Biochemist: What is the target?

Structural biologist: An acylphosphatase from Lactobacillales, bound in the models at a largely helical patch and its neighbouring loops. Structures and binding effects alike are computed estimates, untested by experiment.

Biochemist: Here is the target sequence: MKHLSINVDGLVQGVGFRYSTLQVAVELGVTGTVRNELDGSVSIEAEAPQKELYIFLNRVKSSPSPFGKVRKLDYTFSDDLQHYKKFTVIG

And the starting antibody Fv: VH: QVQLQQSGAELMKPGASVKISCKATGYTSKNYSVEWVKQRPGHGLEWIGEIIPVIDIIHYNEKFKGKATFTADKSSNTAYMQLSSLTSEDSAVYYCARATIGNGLYPLYWGQGTSVTVSS VL: DIKMTQSPSSMYASLGERVTITCKASQDIYDLLNWFQQKPGKSPKTLIYRADRLMDGVPSRFSGSGSGQDYSLTISSLEYEDMGIYYCLQRDDYPDTFGSGTKLEIK

The two are predicted to dock like this:
Amino acid sequence: MKHLSINVDGLVQGVGFRYSTLQVAVELGVTGTVRNELDGSVSIEAEAPQKELYIFLNRVKSSPSPFGKVRKLDYTFSDDLQHYKKFTVIG
Amino acid sequence: QVQLQQSGAELMKPGASVKISCKATGYTSKNYSVEWVKQRPGHGLEWIGEIIPVIDIIHYNEKFKGKATFTADKSSNTAYMQLSSLTSEDSAVYYCARATIGNGLYPLYWGQGTSVTVSS
Amino acid sequence: DIKMTQSPSSMYASLGERVTITCKASQDIYDLLNWFQQKPGKSPKTLIYRADRLMDGVPSRFSGSGSGQDYSLTISSLEYEDMGIYYCLQRDDYPDTFGSGTKLEIK
């Protein structure tokens, strides 16, 4: 079990990016959150076994929305779990 | 009903390389891992590493870096492990195992094993 | 690396007896543990995944339990066909690691 934090820059707000990310999380059984940031980026917090998180990260890198474009993606794994119950769009 | 068929036993000379195949049938998910395991009498089981073909990610156990190389052919559902610079320490039974990735990792299904014997 | 301490290393038990085999992980593995059986000359067979999920086709006398660092495999009533070597495997953190095995024999 790992915690994965992602920040995504590019054409990622107003293009269905957050809701497409939610669909990917549900498909993989990933819990966590996704939110728009004031600077135009999207922030994601995800928890699952490491192998699931690698697949999730790859789907986010490729933009889960056909209308989005990821120009930059930063991420960090940690062992500090928040124990999310589901994957939620929070902003 | 996942079934794994491994390639046959190999008799090898020191310094050679060998490539073991692992073909899966009855599997439809793209999100899966193929795990490789070494078993020697009296040495237990050792995880060599894994490949996740859908995202081209490979993890090696540090003990086997430079010894083992993984590849996969997604179109034929076949994974491969190559062992290089063979020595008598590489004589073992090698297993592949496979699981779907998602919802907390599904159970491992095991191949029948491939015996590799390196002559002294 | 996560160390898996499996006990006992071997045991003798009678037909119909309740048998328990344990694995202790050096850290929390979040129930990401498999139990498998290997009979002489055969490939391993997974019995239990995610600590307590029974594989299809595995007899209901097998059960798994535990959480955190401490896990058990139980055979409620030993049958002759249950002889073999039992292993645990953690799949939480790389590298995946096995217990040392438990050889189960019927006296």

Numbering is sequential along each chain, with HC for heavy and LC for light. If we introduced HC p.Asn103Arg, should we expect the binder to improve?

Structural biologist: No, expect no meaningful change. In CDR-H3, both residues hydrogen-bond through their backbone to target Leu28 and Glu52. Arginine adds a bond to the backbone of target Val26, but HC Leu105 loses its contacts with target Pro49 and Glu52, perhaps cancelling the gain.

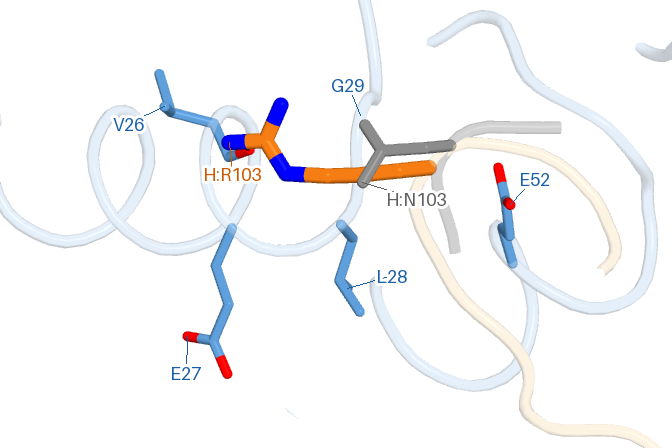
HC p.Asn103Arg by target Val26 to Gly29 and Glu52, with the old side chain gray, the new orange and target residues blue. Here and below, any dashes link polar atoms that lie close in one sampled model; the text goes by what most predictions agree on, which may be fewer bonds.

Biochemist: How does HC p.Gly104Asn alter recognition of the target?

Structural biologist: Predicted recognition is essentially unchanged. The backbone bond to target Glu52 survives, and asparagine rests against target Pro49. HC Tyr106 gains contacts while HC Glu50, Asn103 and Leu105 lose some, suggesting an even trade.

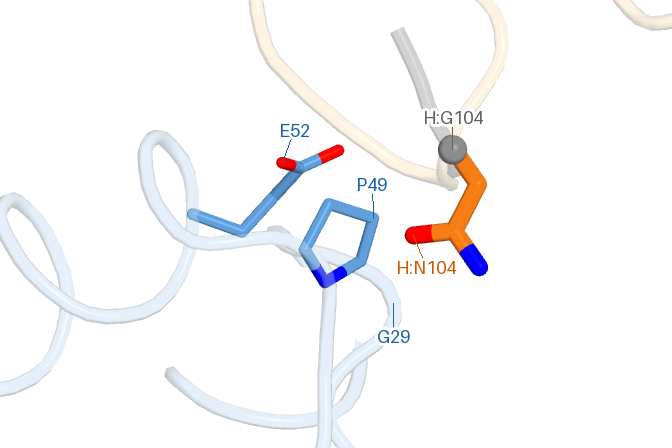
HC p.Gly104Asn with target Gly29, Pro49 and Glu52.

Biochemist: If LC p.Asp93Leu were the only difference from the incumbent, our best design so far, would binding remain the same?

Structural biologist: No, it is predicted to fall sharply. This CDR-L3 aspartate forms a salt bridge with target Lys2, whereas leucine can only lie against it. LC Tyr94 also loses its hydrogen bond to target Lys51. A new bridge from HC Glu35 to that lysine apparently cannot compensate.

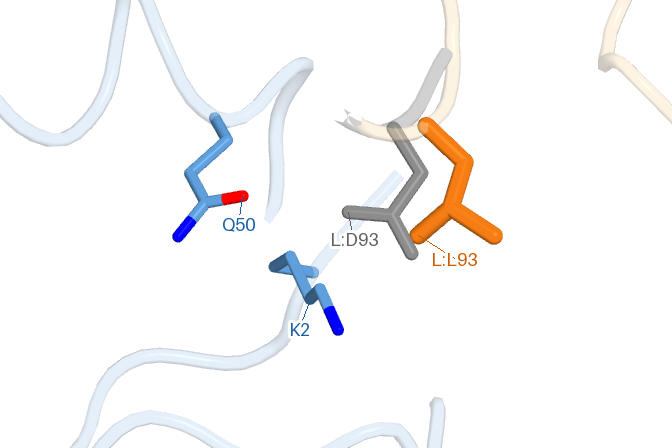
LC p.Asp93Leu with target Lys2 and Gln50.

Biochemist: True or false: LC p.Tyr30Val would favor binding.

Structural biologist: False; the models say it would disfavor binding. The CDR-L1 tyrosine spans target Met1 and Leu81. The shorter valine reaches only Met1, probably burying less hydrophobic surface.

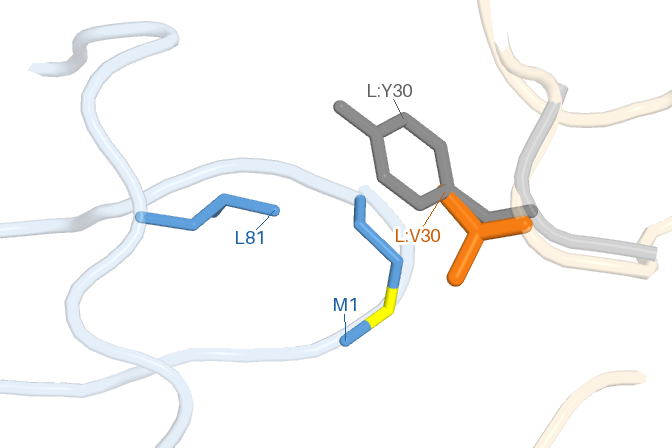
LC p.Tyr30Val with target Met1 and Leu81.

Biochemist: What is the net effect of LC p.Arg91Tyr?

Structural biologist: A predicted gain, making this the incumbent. The CDR-L3 arginine holds a positive charge near target Lys51. Tyrosine only grazes that lysine, so relief of repulsion is the likely benefit. Nearby, HC Tyr106 takes over packing against it from HC Glu50 and Leu105.

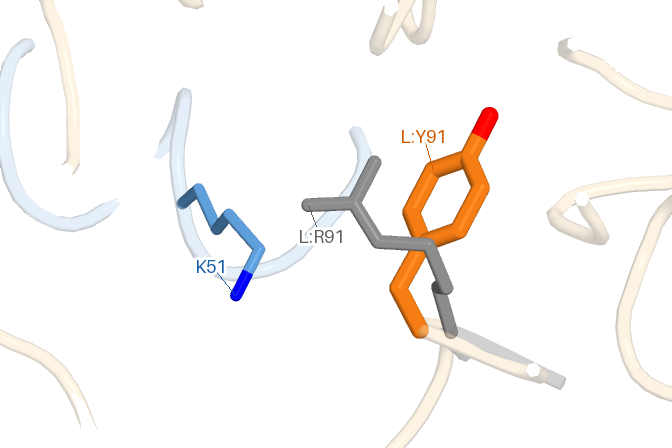
LC p.Arg91Tyr with target Lys51.

Biochemist: Should we expect HC p.Tyr106Asp to improve the binder?

Structural biologist: No, expect a decline. The ring lying against target Lys51 gives way to a negative charge near target Glu52, and HC Asn103 and Gly104 lose their backbone bonds to that glutamate. Those costs seem to outweigh new salt bridges elsewhere.

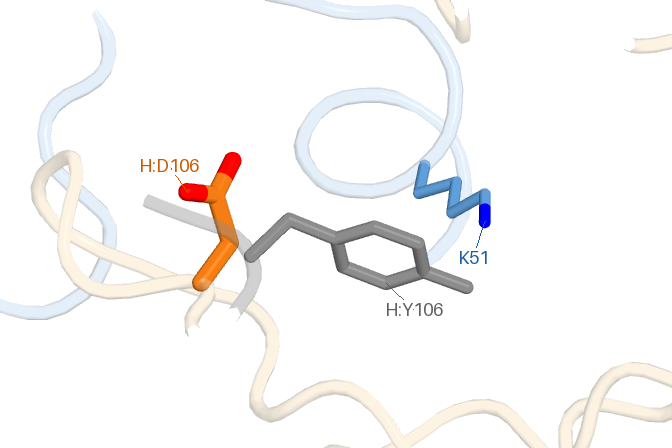
HC p.Tyr106Asp with target Lys51.

Biochemist: How does LC p.Leu32Phe affect recognition?

Structural biologist: Predicted recognition worsens greatly. The CDR-L1 leucine sits against target Pro49; phenylalanine keeps that contact and adds target Met1. The contacts alone don't explain the loss, though the ring may be too bulky.

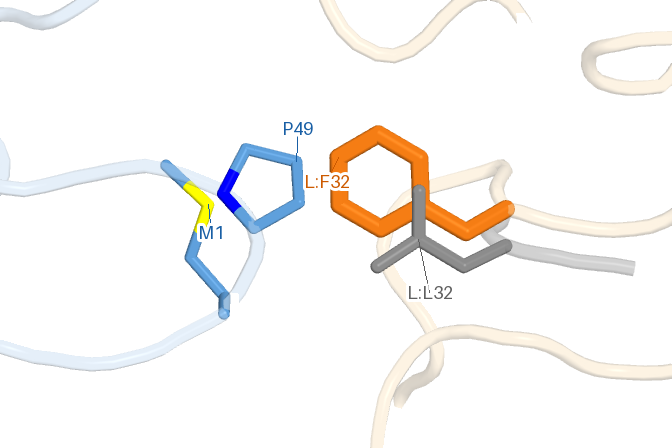
LC p.Leu32Phe with target Met1 and Pro49.

Biochemist: With LC p.Asp93Glu as the only difference, would binding stay the same?

Structural biologist: Yes, the prediction is about the same, so aspartate stays. Glutamate preserves the salt bridge to target Lys2, which appears to matter more than the longer side chain's approach to the like-charged target Asp79.

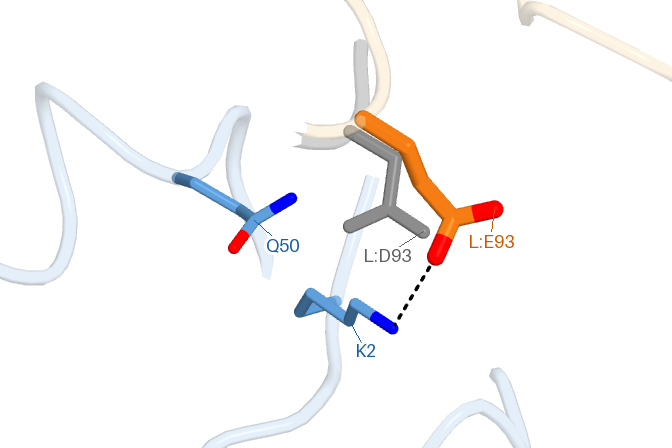
LC p.Asp93Glu with target Lys2 and Gln50.

Biochemist: True or false: relative to the incumbent, HC p.Gly104Lys would favor binding.

Structural biologist: False; it is predicted to disfavor binding strongly. Lysine keeps the backbone bond to target Glu52 and reaches target Met1 and Pro49, but HC Gly102 loses its own bond to that glutamate. Since asparagine was tolerated, lysine's length or charge may be what unsettles the loop.

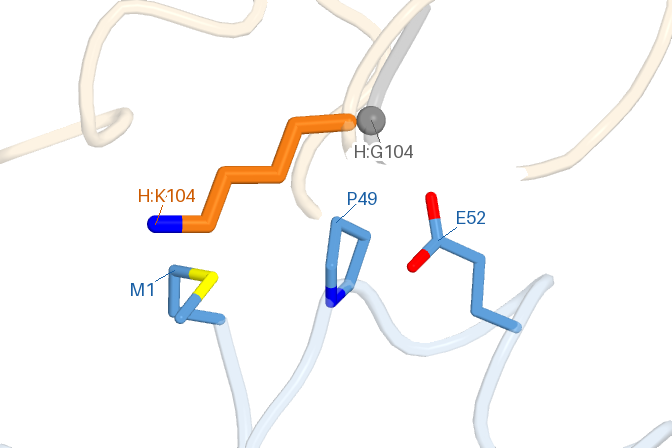
HC p.Gly104Lys with target Met1, Pro49 and Glu52.

Biochemist: What is the net effect of HC p.Ile55Ser?

Structural biologist: No net effect is predicted. This CDR-H2 isoleucine touches target Tyr54, Ile55 and Asn58. Serine keeps only Asn58, adding a backbone hydrogen bond to it. New contacts elsewhere, including HC Asn31 with target Glu27 and LC Tyr94 with target Tyr54, may make up the difference.

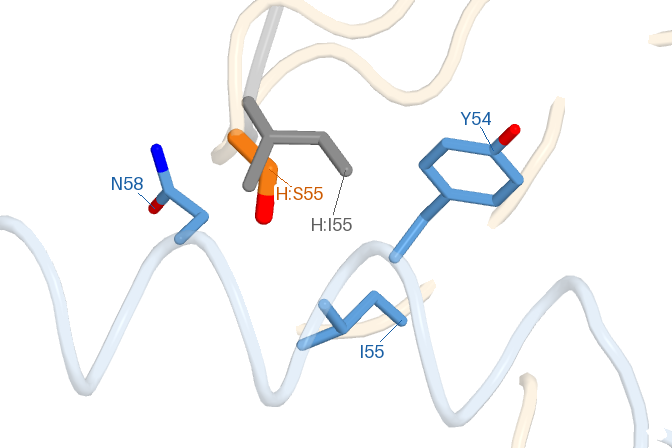
HC p.Ile55Ser with target Tyr54, Ile55 and Asn58.

Biochemist: If we introduced HC p.Ile57Leu, should we expect improvement?

Structural biologist: Yes, improvement is expected, and the mutation joins the incumbent. The isoleucine touched target Tyr54 in the starting design but has no consistent contact going into this trial. Leucine, branching farther from the backbone, settles against that ring, plausibly a better fit.

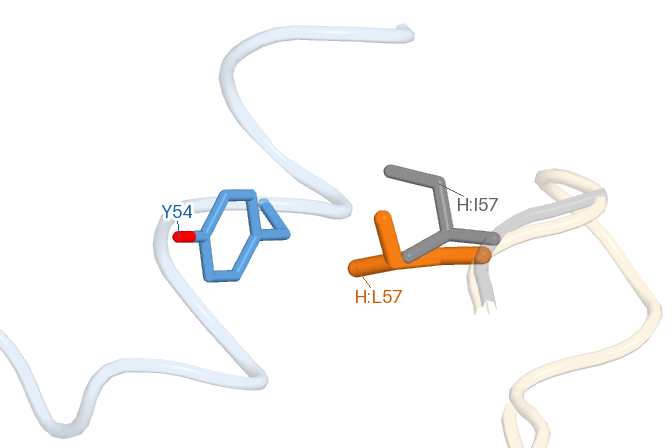
HC p.Ile57Leu with target Tyr54.

Biochemist: How do HC p.Tyr106Trp and LC p.Tyr94Asp together alter recognition?

Structural biologist: Modelled recognition worsens. HC Tyr106 by now touches target Lys51 and hydrogen-bonds to target Glu52; tryptophan retains only the lysine contact. LC Tyr94 lies against target Gln50, which aspartate merely brushes, and LC Asp92 and Asp93 lose their hydrogen bonds to that glutamine. Either mutation, or both, could be responsible.

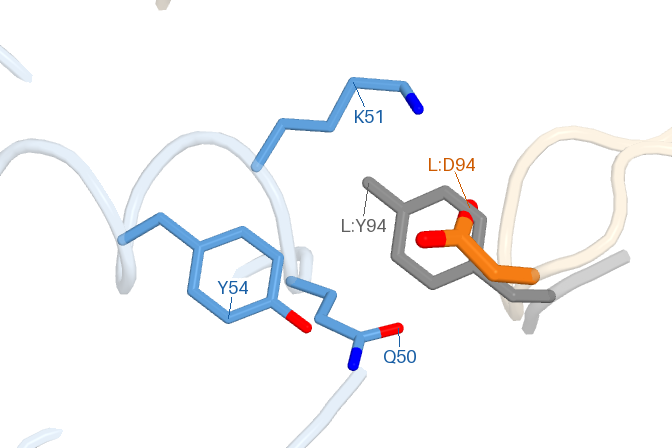
LC p.Tyr94Asp with target Gln50, Lys51 and Tyr54.

Biochemist: If only LC p.Leu32Ala differed, would binding remain the same?

Structural biologist: No, a large decrease is predicted. Alanine loses leucine's contact with target Pro49 and finds no other. Taken with phenylalanine, this suggests a space suited to a medium-sized aliphatic side chain.

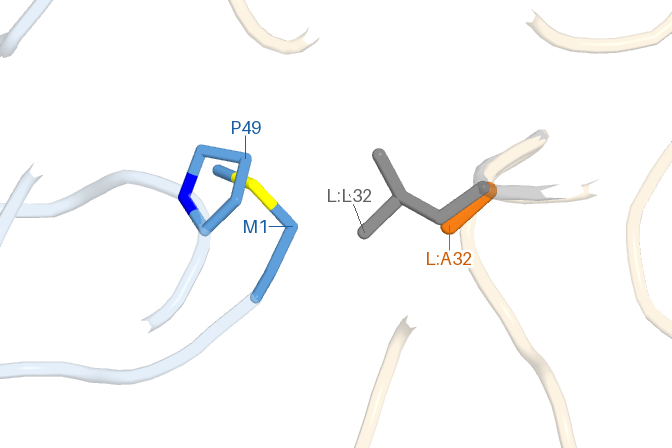
LC p.Leu32Ala with target Met1 and Pro49.

Biochemist: True or false: LC p.Asp93Trp would favor binding.

Structural biologist: False; predicted binding suffers badly. Tryptophan lies against target Lys2 and Asp79, but gives up aspartate's salt bridge to the lysine and its hydrogen bond to target Gln50. As with leucine, packing seems a poor substitute for a carboxylate.

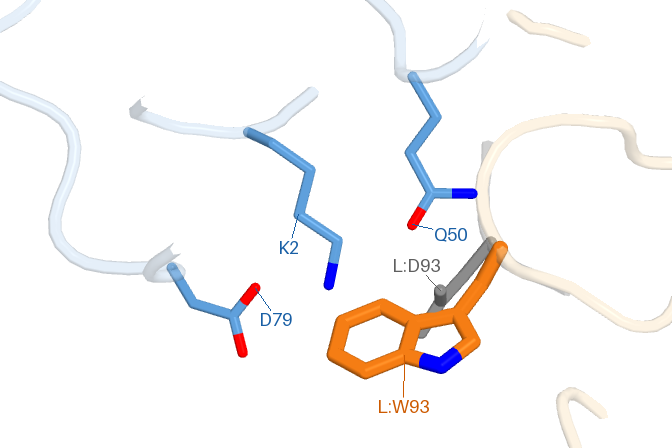
LC p.Asp93Trp with target Lys2, Gln50 and Asp79.

Biochemist: What is the net effect of HC p.Asn103Tyr with LC p.Asp96Thr?

Structural biologist: A predicted gain, and both are kept. HC Tyr103 retains the backbone bonds to target Leu28 and Glu52. Like arginine, it adds a bond to the backbone of target Val26, but it also lies across target Val26, Leu28 and Gly29. LC Asp96 only skimmed target Lys51, and threonine has no stable contact. The added packing is a plausible cause, but neither mutation is tried alone.

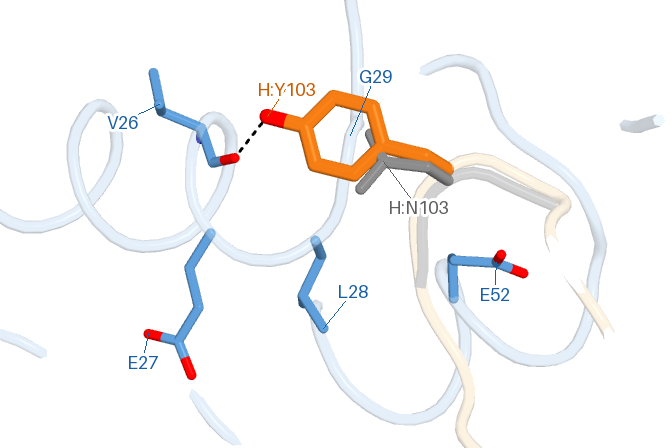
HC p.Asn103Tyr with target Val26 to Gly29 and Glu52.

Biochemist: Which design is best overall?

Structural biologist: The one carrying HC p.Ile57Leu, HC p.Asn103Tyr, LC p.Arg91Tyr and LC p.Asp96Thr. It is predicted to bind far better than the start, with a confidently modelled interface.

Its sequence is: VH: QVQLQQSGAELMKPGASVKISCKATGYTSKNYSVEWVKQRPGHGLEWIGEIIPVIDLIHYNEKFKGKATFTADKSSNTAYMQLSSLTSEDSAVYYCARATIGYGLYPLYWGQGTSVTVSS VL: DIKMTQSPSSMYASLGERVTITCKASQDIYDLLNWFQQKPGKSPKTLIYRADRLMDGVPSRFSGSGSGQDYSLTISSLEYEDMGIYYCLQYDDYPTTFGSGTKLEIK

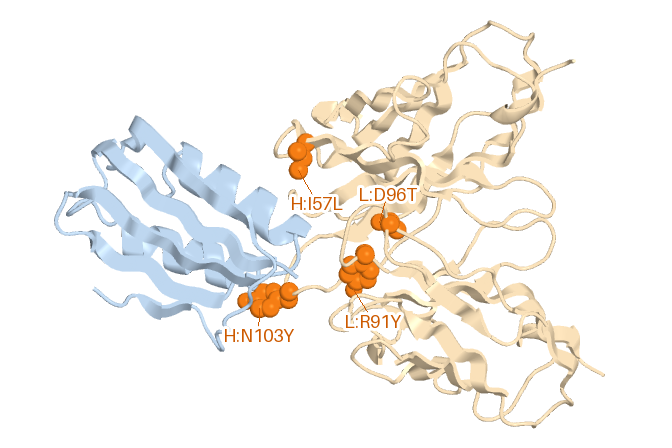
The final complex, with target pale blue, binder pale orange and side chains that differ from the start as orange spheres.

Biochemist: What does this target want from a binder?

Structural biologist: The predictions centre on target Lys51 and Glu52. They favor backbone hydrogen bonds from HC positions 102 to 104 to the glutamate, with HC Glu50, HC Tyr106 and LC Tyr94 around the lysine and a neutral residue at LC 91.

Around that core, they favor hydrophobic side chains that fit: HC Leu57 on target Tyr54, LC Leu32 on target Pro49, LC Tyr30 across target Met1 and Leu81, and possibly HC Tyr103 over target Val26 to Gly29. LC 93 prefers an acidic residue, although in the final model it bonds to target Gln50 without the bridge to Lys2.

They disfavor like charges beside target Lys51 or Glu52, lysine at HC 104, hydrophobic residues at LC 93, a short side chain at LC 30, and enlarging or trimming LC Leu32.